# Mutating a helical minibinder against a mannose-type IIB protein

An arginine on a surface loop is the landmark of this site, and the starting binder gathers acidic side chains around it. It belongs to the target, protein IIB of a mannose-type phosphotransferase system from Desulfuromonadales.

Target sequence: MSVVLARVDNRLIHGQVLEAWIPSTKANCLVVANNKIADEGLHKRLMAAAVPRGIQVVIESVEDSARFVSSPDNDALRVLVLFASPDDALHAYRSGLHFPQLNLGNLHRPQGLHQLGCTVTLDRDDVENLEKLESEGVEIVLQCIPSDRQLGWRAVLKDK

Starting minibinder, 63 residues: NDDEERRYAVRYLQRALLELYDRAFDIMESSGGDEEAREEMREIKKEMERLVEEIEELKKQLQ

Modelled complex:
């Protein structure tokens, strides 16, 4: 199984971002690893409808997503995986869903804020979870769209 | 041609669906449940369901 992008975005399906990242990574499978949405049939149907044609959509719990991605039966897939939080990414990683890099797209956007770009703010739990992923060997970067330069995640800490 | 028009329509409806999804998310984060917010949420959910049905029908026609 090849994970071509692992990304945190707190709204998961952020259309402008998905339309840029899916083509640039040549992903053919979108995995939404989320325990809450996995149990909401209508929400899953809405997300599946929003995903471009020709992309396999998997919306499951964090653990079931990890099982799917790590299965040898799925080795030919090019997977873009989405998490709502660093906690979910760490959980998936420890459940066997491995990725060399985690992309932070949108996290803890201010309430009611409408932005064209991406916003990343980190609370204490986020920092702890990202440090744990980093200690496991995962590089953590900021990159909103493919044309942006990648920044190391600690840049967010210095700007505060 | 008809398939190209259907593909364009699907992309247009998908973008509209995502805009409504974002609006629903904004309402849940900021409003706290007053009657105007609840009525707007009901209208948004109804329209999202309509868009999902239309998208699914067009996708079937593009087999």

However plausible they look, all the structures and binding effects described here are computed predictions, not measurements.

That arginine, target Arg11, pairs with Asp22, Asp26 and Glu29 on the binder's first helix. Both binder helices also lie against a target helix bearing Leu42, Arg45, Leu46, Ala49 and Ala50, beyond which a loop carries Val51, Pro52 and Arg53. Every mutation is in the binder, and each mutant is built on the best design so far.

## p.Arg15Asn and p.Glu29His

Together, p.Arg15Asn and p.Glu29His are predicted to leave complex formation about unchanged. On the first helix, position 15 gives up its salt bridge to target Glu19, and position 29 loses its bridge to target Arg11 and its hydrogen bond to Gln111. These links appear dispensable here, but nothing is gained, so the starting design stays.

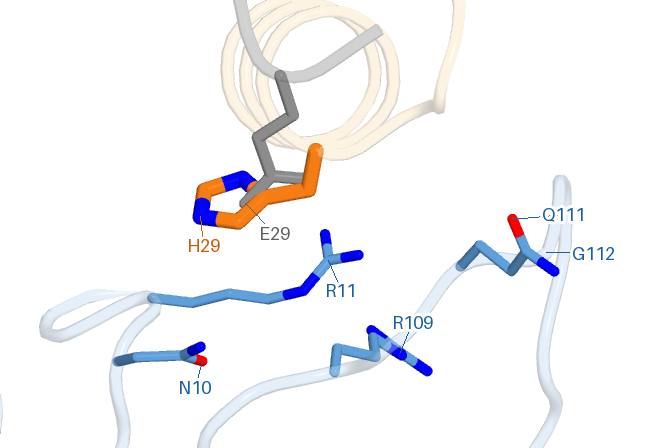
The p.Glu29His site beside target Arg11 and Gln111, with the old side chain gray, the new one orange and target residues blue. Here and below, any dashes link polar atoms that lie close in one sampled model; only those that persist from model to model count as bonds in the text.

## p.Arg7Glu

In the p.Arg7Glu mutant, predicted binding is stronger than in the starting design. Arg7, early in the first helix, holds a positive charge close to target Arg53. Glutamate instead rests against that arginine and forms a salt bridge, presumably turning repulsion into attraction. The mutation is carried forward.

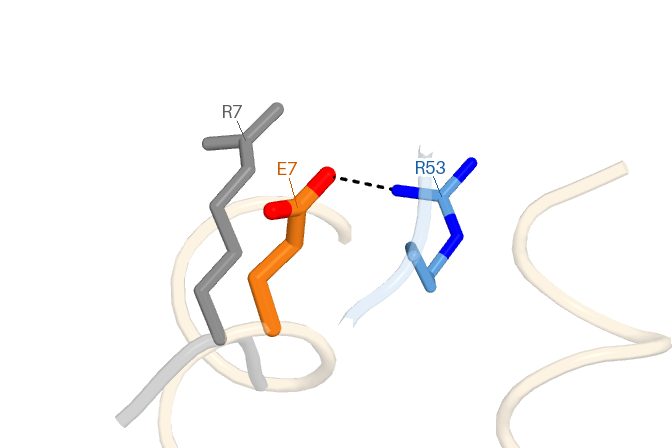
The p.Arg7Glu site with target Arg53.

## p.Asp26Tyr and p.Val52Ile

With p.Asp26Tyr and p.Val52Ile, the modelled interaction is roughly preserved. Tyr26 trades a salt bridge to target Arg11 for packing against target Gly112 and Leu113, and binder Glu29 loses its bridge too. On the second helix, Ile52 covers target Arg45, Leu46 and Ala49 just as valine does. New packing may offset the lost charge pairs. Neither mutation is kept.

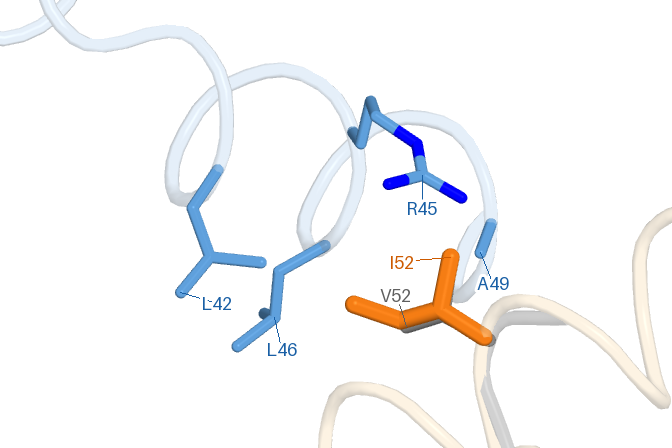
The p.Val52Ile site with target Leu42, Arg45, Leu46 and Ala49.

## p.Leu17Ile, p.Phe25Arg and p.Glu49Leu

Combining p.Leu17Ile, p.Phe25Arg and p.Glu49Leu is expected to strongly disfavor complex formation. Ile17 only grazes target Ala49 and Ala50, where leucine sits snugly, and Leu49 hardly reaches target Leu42. Arg25 gains a hydrogen bond to the backbone of target Asn10 but replaces a neutral ring with a positive charge against Arg11. Repulsion and looser packing may both contribute, and the set is dropped.

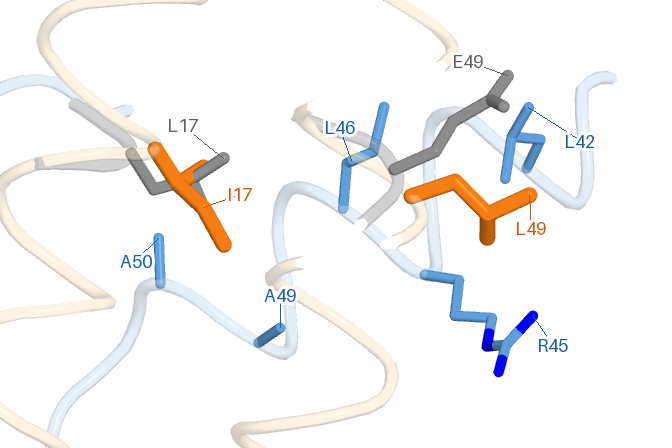
The p.Leu17Ile and p.Glu49Leu sites with target Leu42, Leu46, Ala49 and Ala50.

## p.Asp22Thr, p.Asp26Arg and p.Glu56Trp

In the mutant carrying p.Asp22Thr, p.Asp26Arg and p.Glu56Trp, computed binding is far weaker than in the best design so far. Positions 22 and 26 lose their salt bridges to target Arg11, as does the unchanged Glu29. Trp56 lies against target Ala48 and Ala49 but forfeits the bridge to Arg45. Stripping acidic partners from both arginines at once probably costs more than the ring returns. The mutant is discarded.

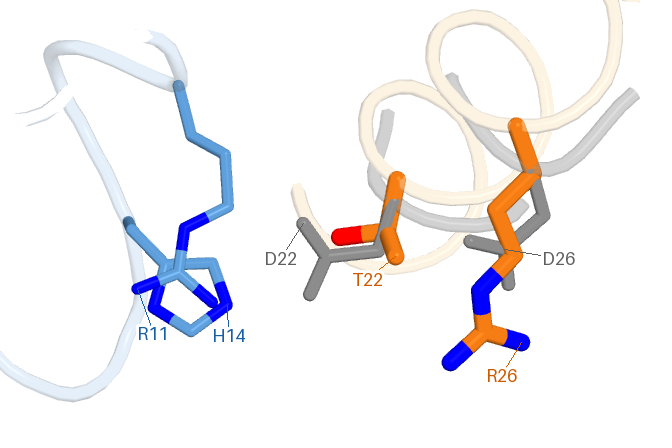
The p.Asp26Arg and p.Asp22Thr sites with target Arg11 and His14.

## p.Glu7Leu, p.Leu17Met and p.Glu29Gln

With p.Glu7Leu, p.Leu17Met and p.Glu29Gln, the predicted interaction is greatly weakened. Leu7 still touches target Arg53 but cannot pair with its charge, and Gln29 loses the bridge to target Arg11. Met17 keeps contact with target Ala49 and Ala50 and adds Leu46. The lost acids are the likelier cause, although no mutation is isolated. None is retained.

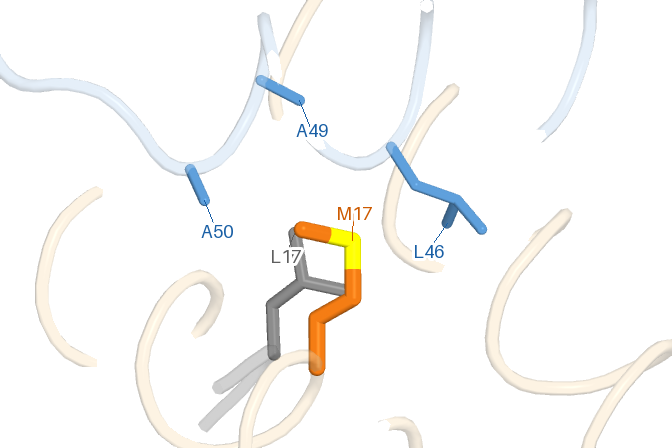
The p.Leu17Met site with target Leu46, Ala49 and Ala50.

## p.Gln14Met

On its own, p.Gln14Met is predicted to disfavor complex formation. From the first helix, Gln14 hydrogen-bonds to the backbone of target Ala49 and Val51. Methionine lies along target Ala50, Val51 and Pro52 but has no amide to offer. The exposed backbone seems to need a polar partner more than extra hydrophobic cover, so glutamine stays.

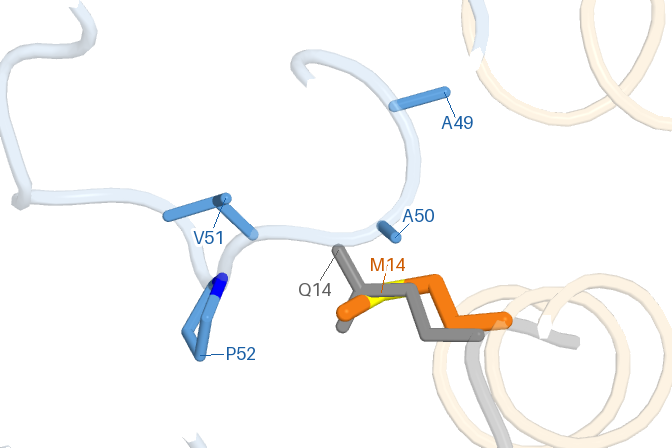
The p.Gln14Met site with target Ala49, Ala50, Val51 and Pro52.

## p.Leu17Asp, p.Met48Leu, p.Lys59Pro and p.Leu62Phe

The mutant with p.Leu17Asp, p.Met48Leu, p.Lys59Pro and p.Leu62Phe is expected to bind far more weakly than the best design so far. It cannot be placed reliably on the target, so its contacts are unknown. Aspartate would put a charge where Leu17 covers target Ala49 and Ala50. Proline would remove the hydrogen bonds from Lys59 to the target backbone and could distort the second helix. The set is dropped.

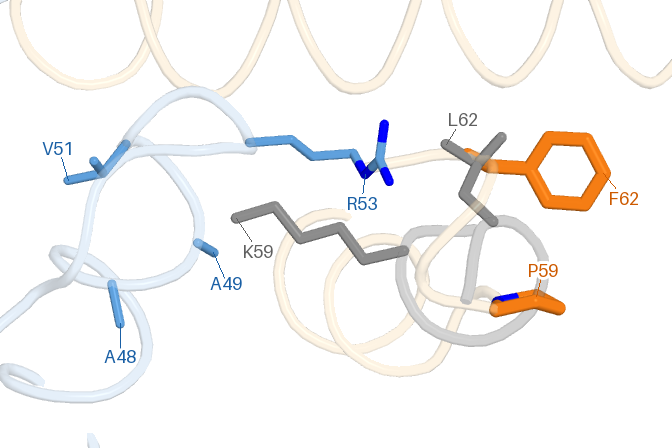
The p.Lys59Pro and p.Leu62Phe sites, laid onto the earlier design's pose, with target Ala48, Ala49, Val51 and Arg53.

## p.Gln14Leu and p.Glu49Asp

With p.Gln14Leu and p.Glu49Asp, the computed interaction is sharply weakened, and no trustworthy bound arrangement emerges. Leucine cannot reproduce glutamine's hydrogen bonds to target Ala49 and Val51, which fits the methionine result. The shorter Asp49 may also lose touch with target Leu42, so the blame cannot be assigned. Neither mutation is kept.

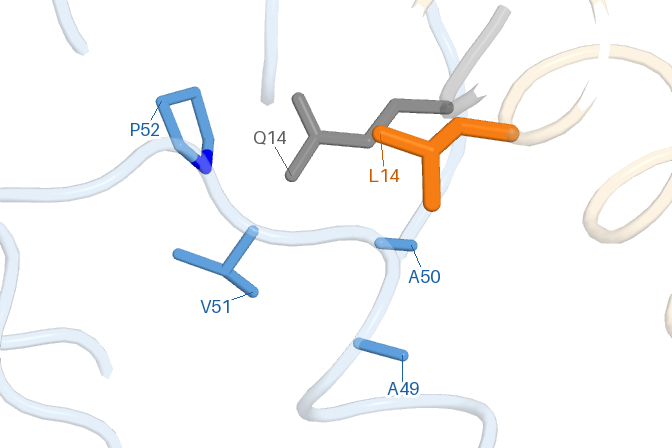
The p.Gln14Leu site with target Ala49, Ala50, Val51 and Pro52.

## p.Tyr21Phe and p.Lys45Leu

Together, p.Tyr21Phe and p.Lys45Leu are predicted to favor complex formation. On the first helix, Tyr21 touches target Leu46 and hydrogen-bonds to His43 and the Arg11 backbone. Without the hydroxyl, the ring settles against target Leu46, Met47 and Ala50, a patch that seems to suit a wholly nonpolar group. Leu45 brushes target Leu46, whereas lysine makes no lasting contact. Their shares cannot be separated, and both are carried forward.

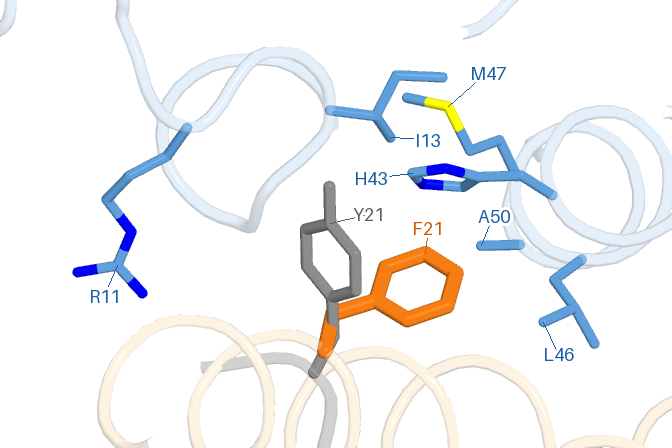
The p.Tyr21Phe site with target Arg11, His43, Leu46, Met47 and Ala50.

## p.Leu18Val, p.Glu19Arg, p.Phe25Gly and p.Lys59Ile

In the mutant with p.Leu18Val, p.Glu19Arg, p.Phe25Gly and p.Lys59Ile, modelled binding is stronger than in the best design so far. Binder position 19, previously unengaged, now forms a salt bridge with target Glu19. Gly25 replaces ring packing against target Asn10 and Arg11 with a backbone hydrogen bond to Arg11. Binder Glu29 regains its bridge to that arginine, while Asp22 swaps its own for a hydrogen bond to the target Gly15 backbone.

Val18 sits more loosely than leucine against target His14, Leu18 and Ala50, and Ile59 only skims target Arg53. The polar gains may outweigh this lighter packing. All four mutations are kept.

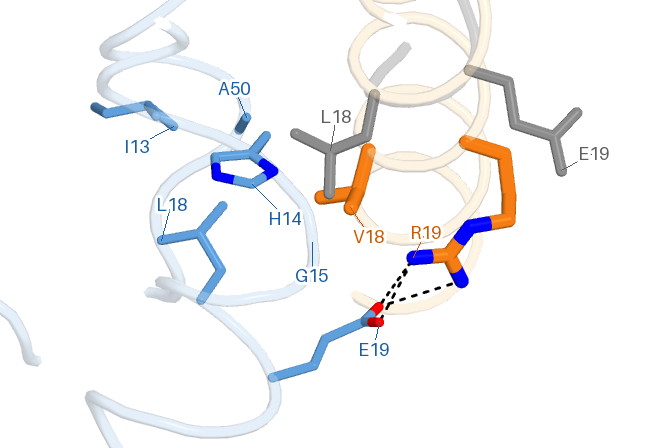
The p.Leu18Val and p.Glu19Arg sites with target His14, Gly15, Leu18 and Glu19.

## p.Val10Ile, p.Gln14Arg, p.Leu17His and p.Arg19Lys

With p.Val10Ile, p.Gln14Arg, p.Leu17His and p.Arg19Lys, the predicted interaction is greatly weakened. The binder shifts, leaving Ile10, Arg14 and Lys19 without stable partners. His17 reaches the backbone of target Ala49, but glutamine's hydrogen bonds and the salt bridges to target Glu19 and Arg53 disappear. Fresh packing elsewhere apparently cannot replace them, and the mutant is set aside.

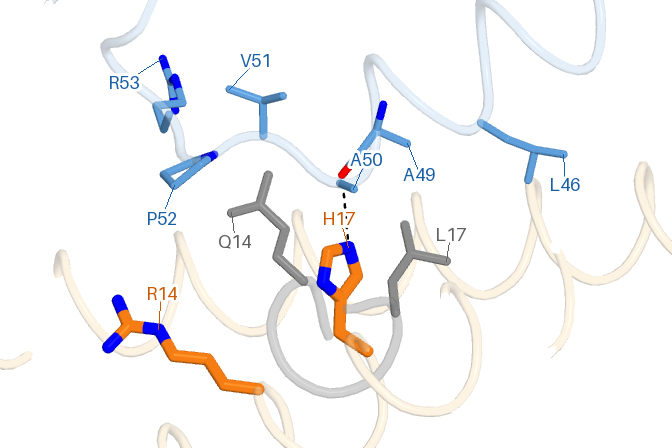
The p.Leu17His and p.Gln14Arg sites with target Ala49, Ala50, Val51 and Arg53.

## p.Val18Ala

Alone, p.Val18Ala is expected to leave complex formation essentially unaffected. Valine already makes only glancing contact, and alanine still skims target Gly15, Leu18 and Glu19, so there seems to be little packing to lose. Val18 stays.

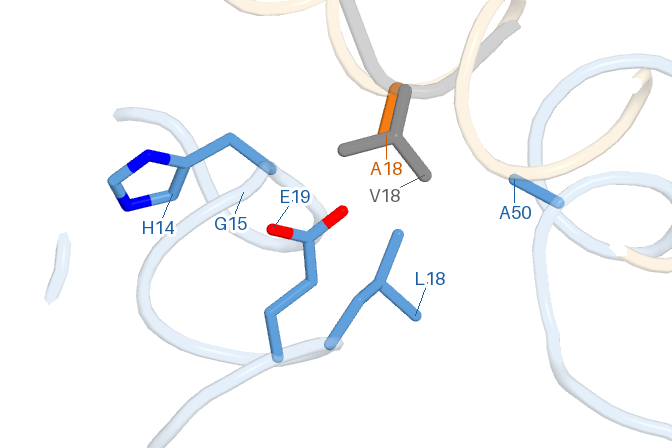
The p.Val18Ala site with target His14, Gly15, Leu18, Glu19 and Ala50.

## p.Gln14Thr, p.Phe21Lys, p.Asp22Ser and p.Met48Tyr

In the mutant with p.Gln14Thr, p.Phe21Lys, p.Asp22Ser and p.Met48Tyr, computed binding is far weaker than in the best design so far. Its placement is too uncertain to read contacts from. Threonine is probably too short to reach the backbone that Gln14 holds, and lysine would bring a charge to target Leu46, Met47 and Ala50. The other two mutations may disturb contacts with target Gly15 and Leu46. None is retained.

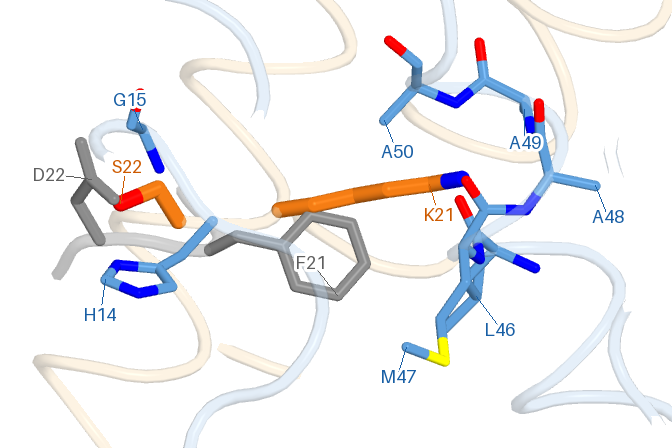
The p.Phe21Lys and p.Asp22Ser sites, laid onto the earlier design's pose, with target Gly15, Leu46, Met47 and Ala50.

## p.Leu17Met, p.Glu49Ile and p.Val52Ala

With p.Leu17Met, p.Glu49Ile and p.Val52Ala, the modelled interaction is strengthened. Ile49 meets target Leu42 as glutamate does, but with a hydrocarbon side chain that may suit it better. Met17 keeps target Ala50 while losing Ala49, and Ala52 gives up most of valine's packing against target Arg45, Leu46 and Ala49. Binder Ile59 closes onto target Arg53. The contacts do not clearly explain the gain. All three mutations are carried forward.

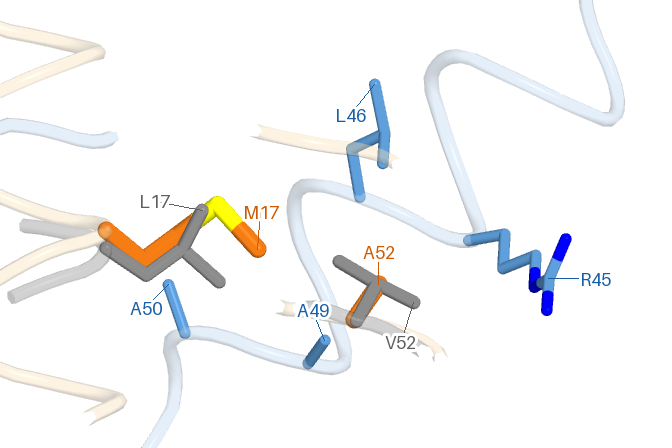
The p.Leu17Met and p.Val52Ala sites with target Arg45, Leu46, Ala49 and Ala50.

## p.Asp22Lys, p.Glu29Asp, p.Ser30Asn and p.Leu51Val

Combining p.Asp22Lys, p.Glu29Asp, p.Ser30Asn and p.Leu51Val is predicted to disfavor complex formation. Lys22 loses aspartate's hydrogen bonds to target Arg11 and Gly15 and brings a like charge near the arginine, making it the leading suspect. Asp29 keeps the Arg11 bridge but leaves target His108, and binder Phe21 lifts off target Ala50. Asn30 and Val51 have no lasting target contact. The set is dropped.

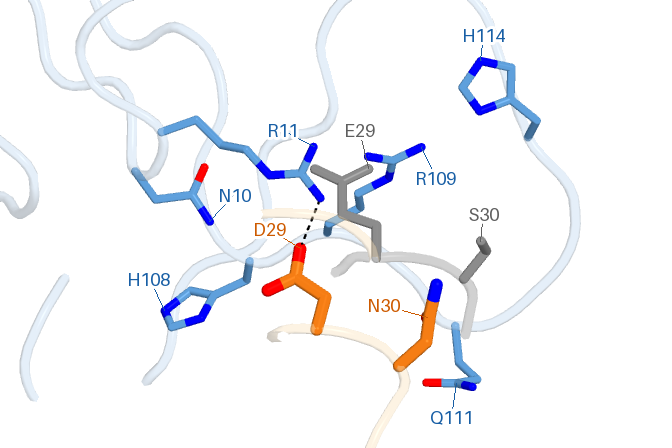
The p.Glu29Asp and p.Ser30Asn sites with target Arg11, His108 and His114.

## p.Ile49Leu

In the p.Ile49Leu mutant, predicted binding is about as strong as in the best design so far. Isoleucine's firm contact with target Leu42 becomes a light touch spread over Leu42, Arg45 and Leu46. Either aliphatic shape appears acceptable on this part of the second helix, and Ile49 stays.

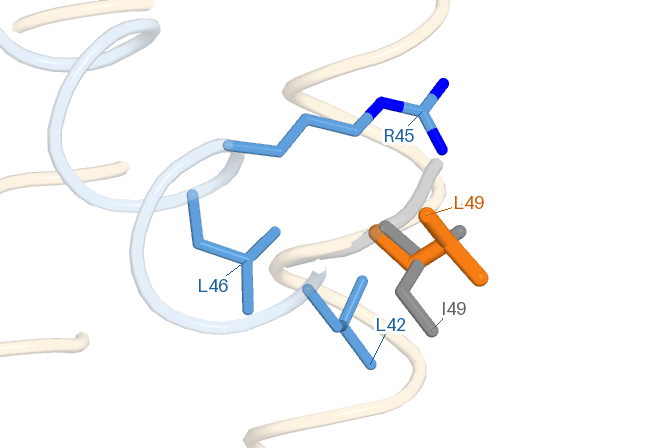
The p.Ile49Leu site with target Leu42, Arg45 and Leu46.

## The resulting design

The overall best design carries p.Arg7Glu, p.Leu17Met, p.Leu18Val, p.Glu19Arg, p.Tyr21Phe, p.Phe25Gly, p.Lys45Leu, p.Glu49Ile, p.Val52Ala and p.Lys59Ile. It is predicted to bind far better than the start, with a confidently modelled interface.

Final sequence: NDDEEREYAVRYLQRAMVRLFDRAGDIMESSGGDEEAREEMREILKEMIRLAEEIEELIKQLQ

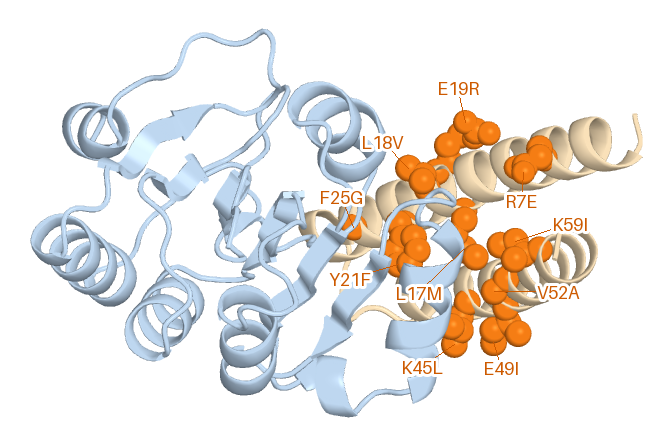
The whole final complex, with the target pale blue, the binder pale orange and side chains that differ from the start as orange spheres.

## What this target wants from a binder

The predictions favor acids facing the target's arginines. Binder Glu7 opposite Arg53 is the clearest case, supported by a single mutation. In the final model, binder Asp26 and Glu29 pair with Arg11, Asp22 hydrogen-bonds nearby, and Glu53 and Glu56 pair with Arg45. Some Arg11 bridges can be spared, but mutants that put a positive charge at binder position 22, 25 or 26 all fare worse, albeit alongside other mutations.

They also favor glutamine at binder position 14, bonded to the backbone of target Ala49 and Val51; every mutant replacing it loses ground. Across the target helix they favor nonpolar side chains: binder Phe21 on Leu46, Met47 and Ala50, methionine or leucine at 17, Met48 on Leu46, and isoleucine or leucine at 49 near Leu42. Binder positions 18, 25 and 52 can be small. Binder Arg19 arrives in a favorable group, but its salt bridge is not among the final contacts, so its own value is uncertain.

The predictions argue against like charges beside target Arg11 or Arg53 and against losing the binder's Gln14 amide. More tentatively, since the evidence comes from combined mutations, they also discourage charged residues at binder positions 17 and 21 and proline in the second helix.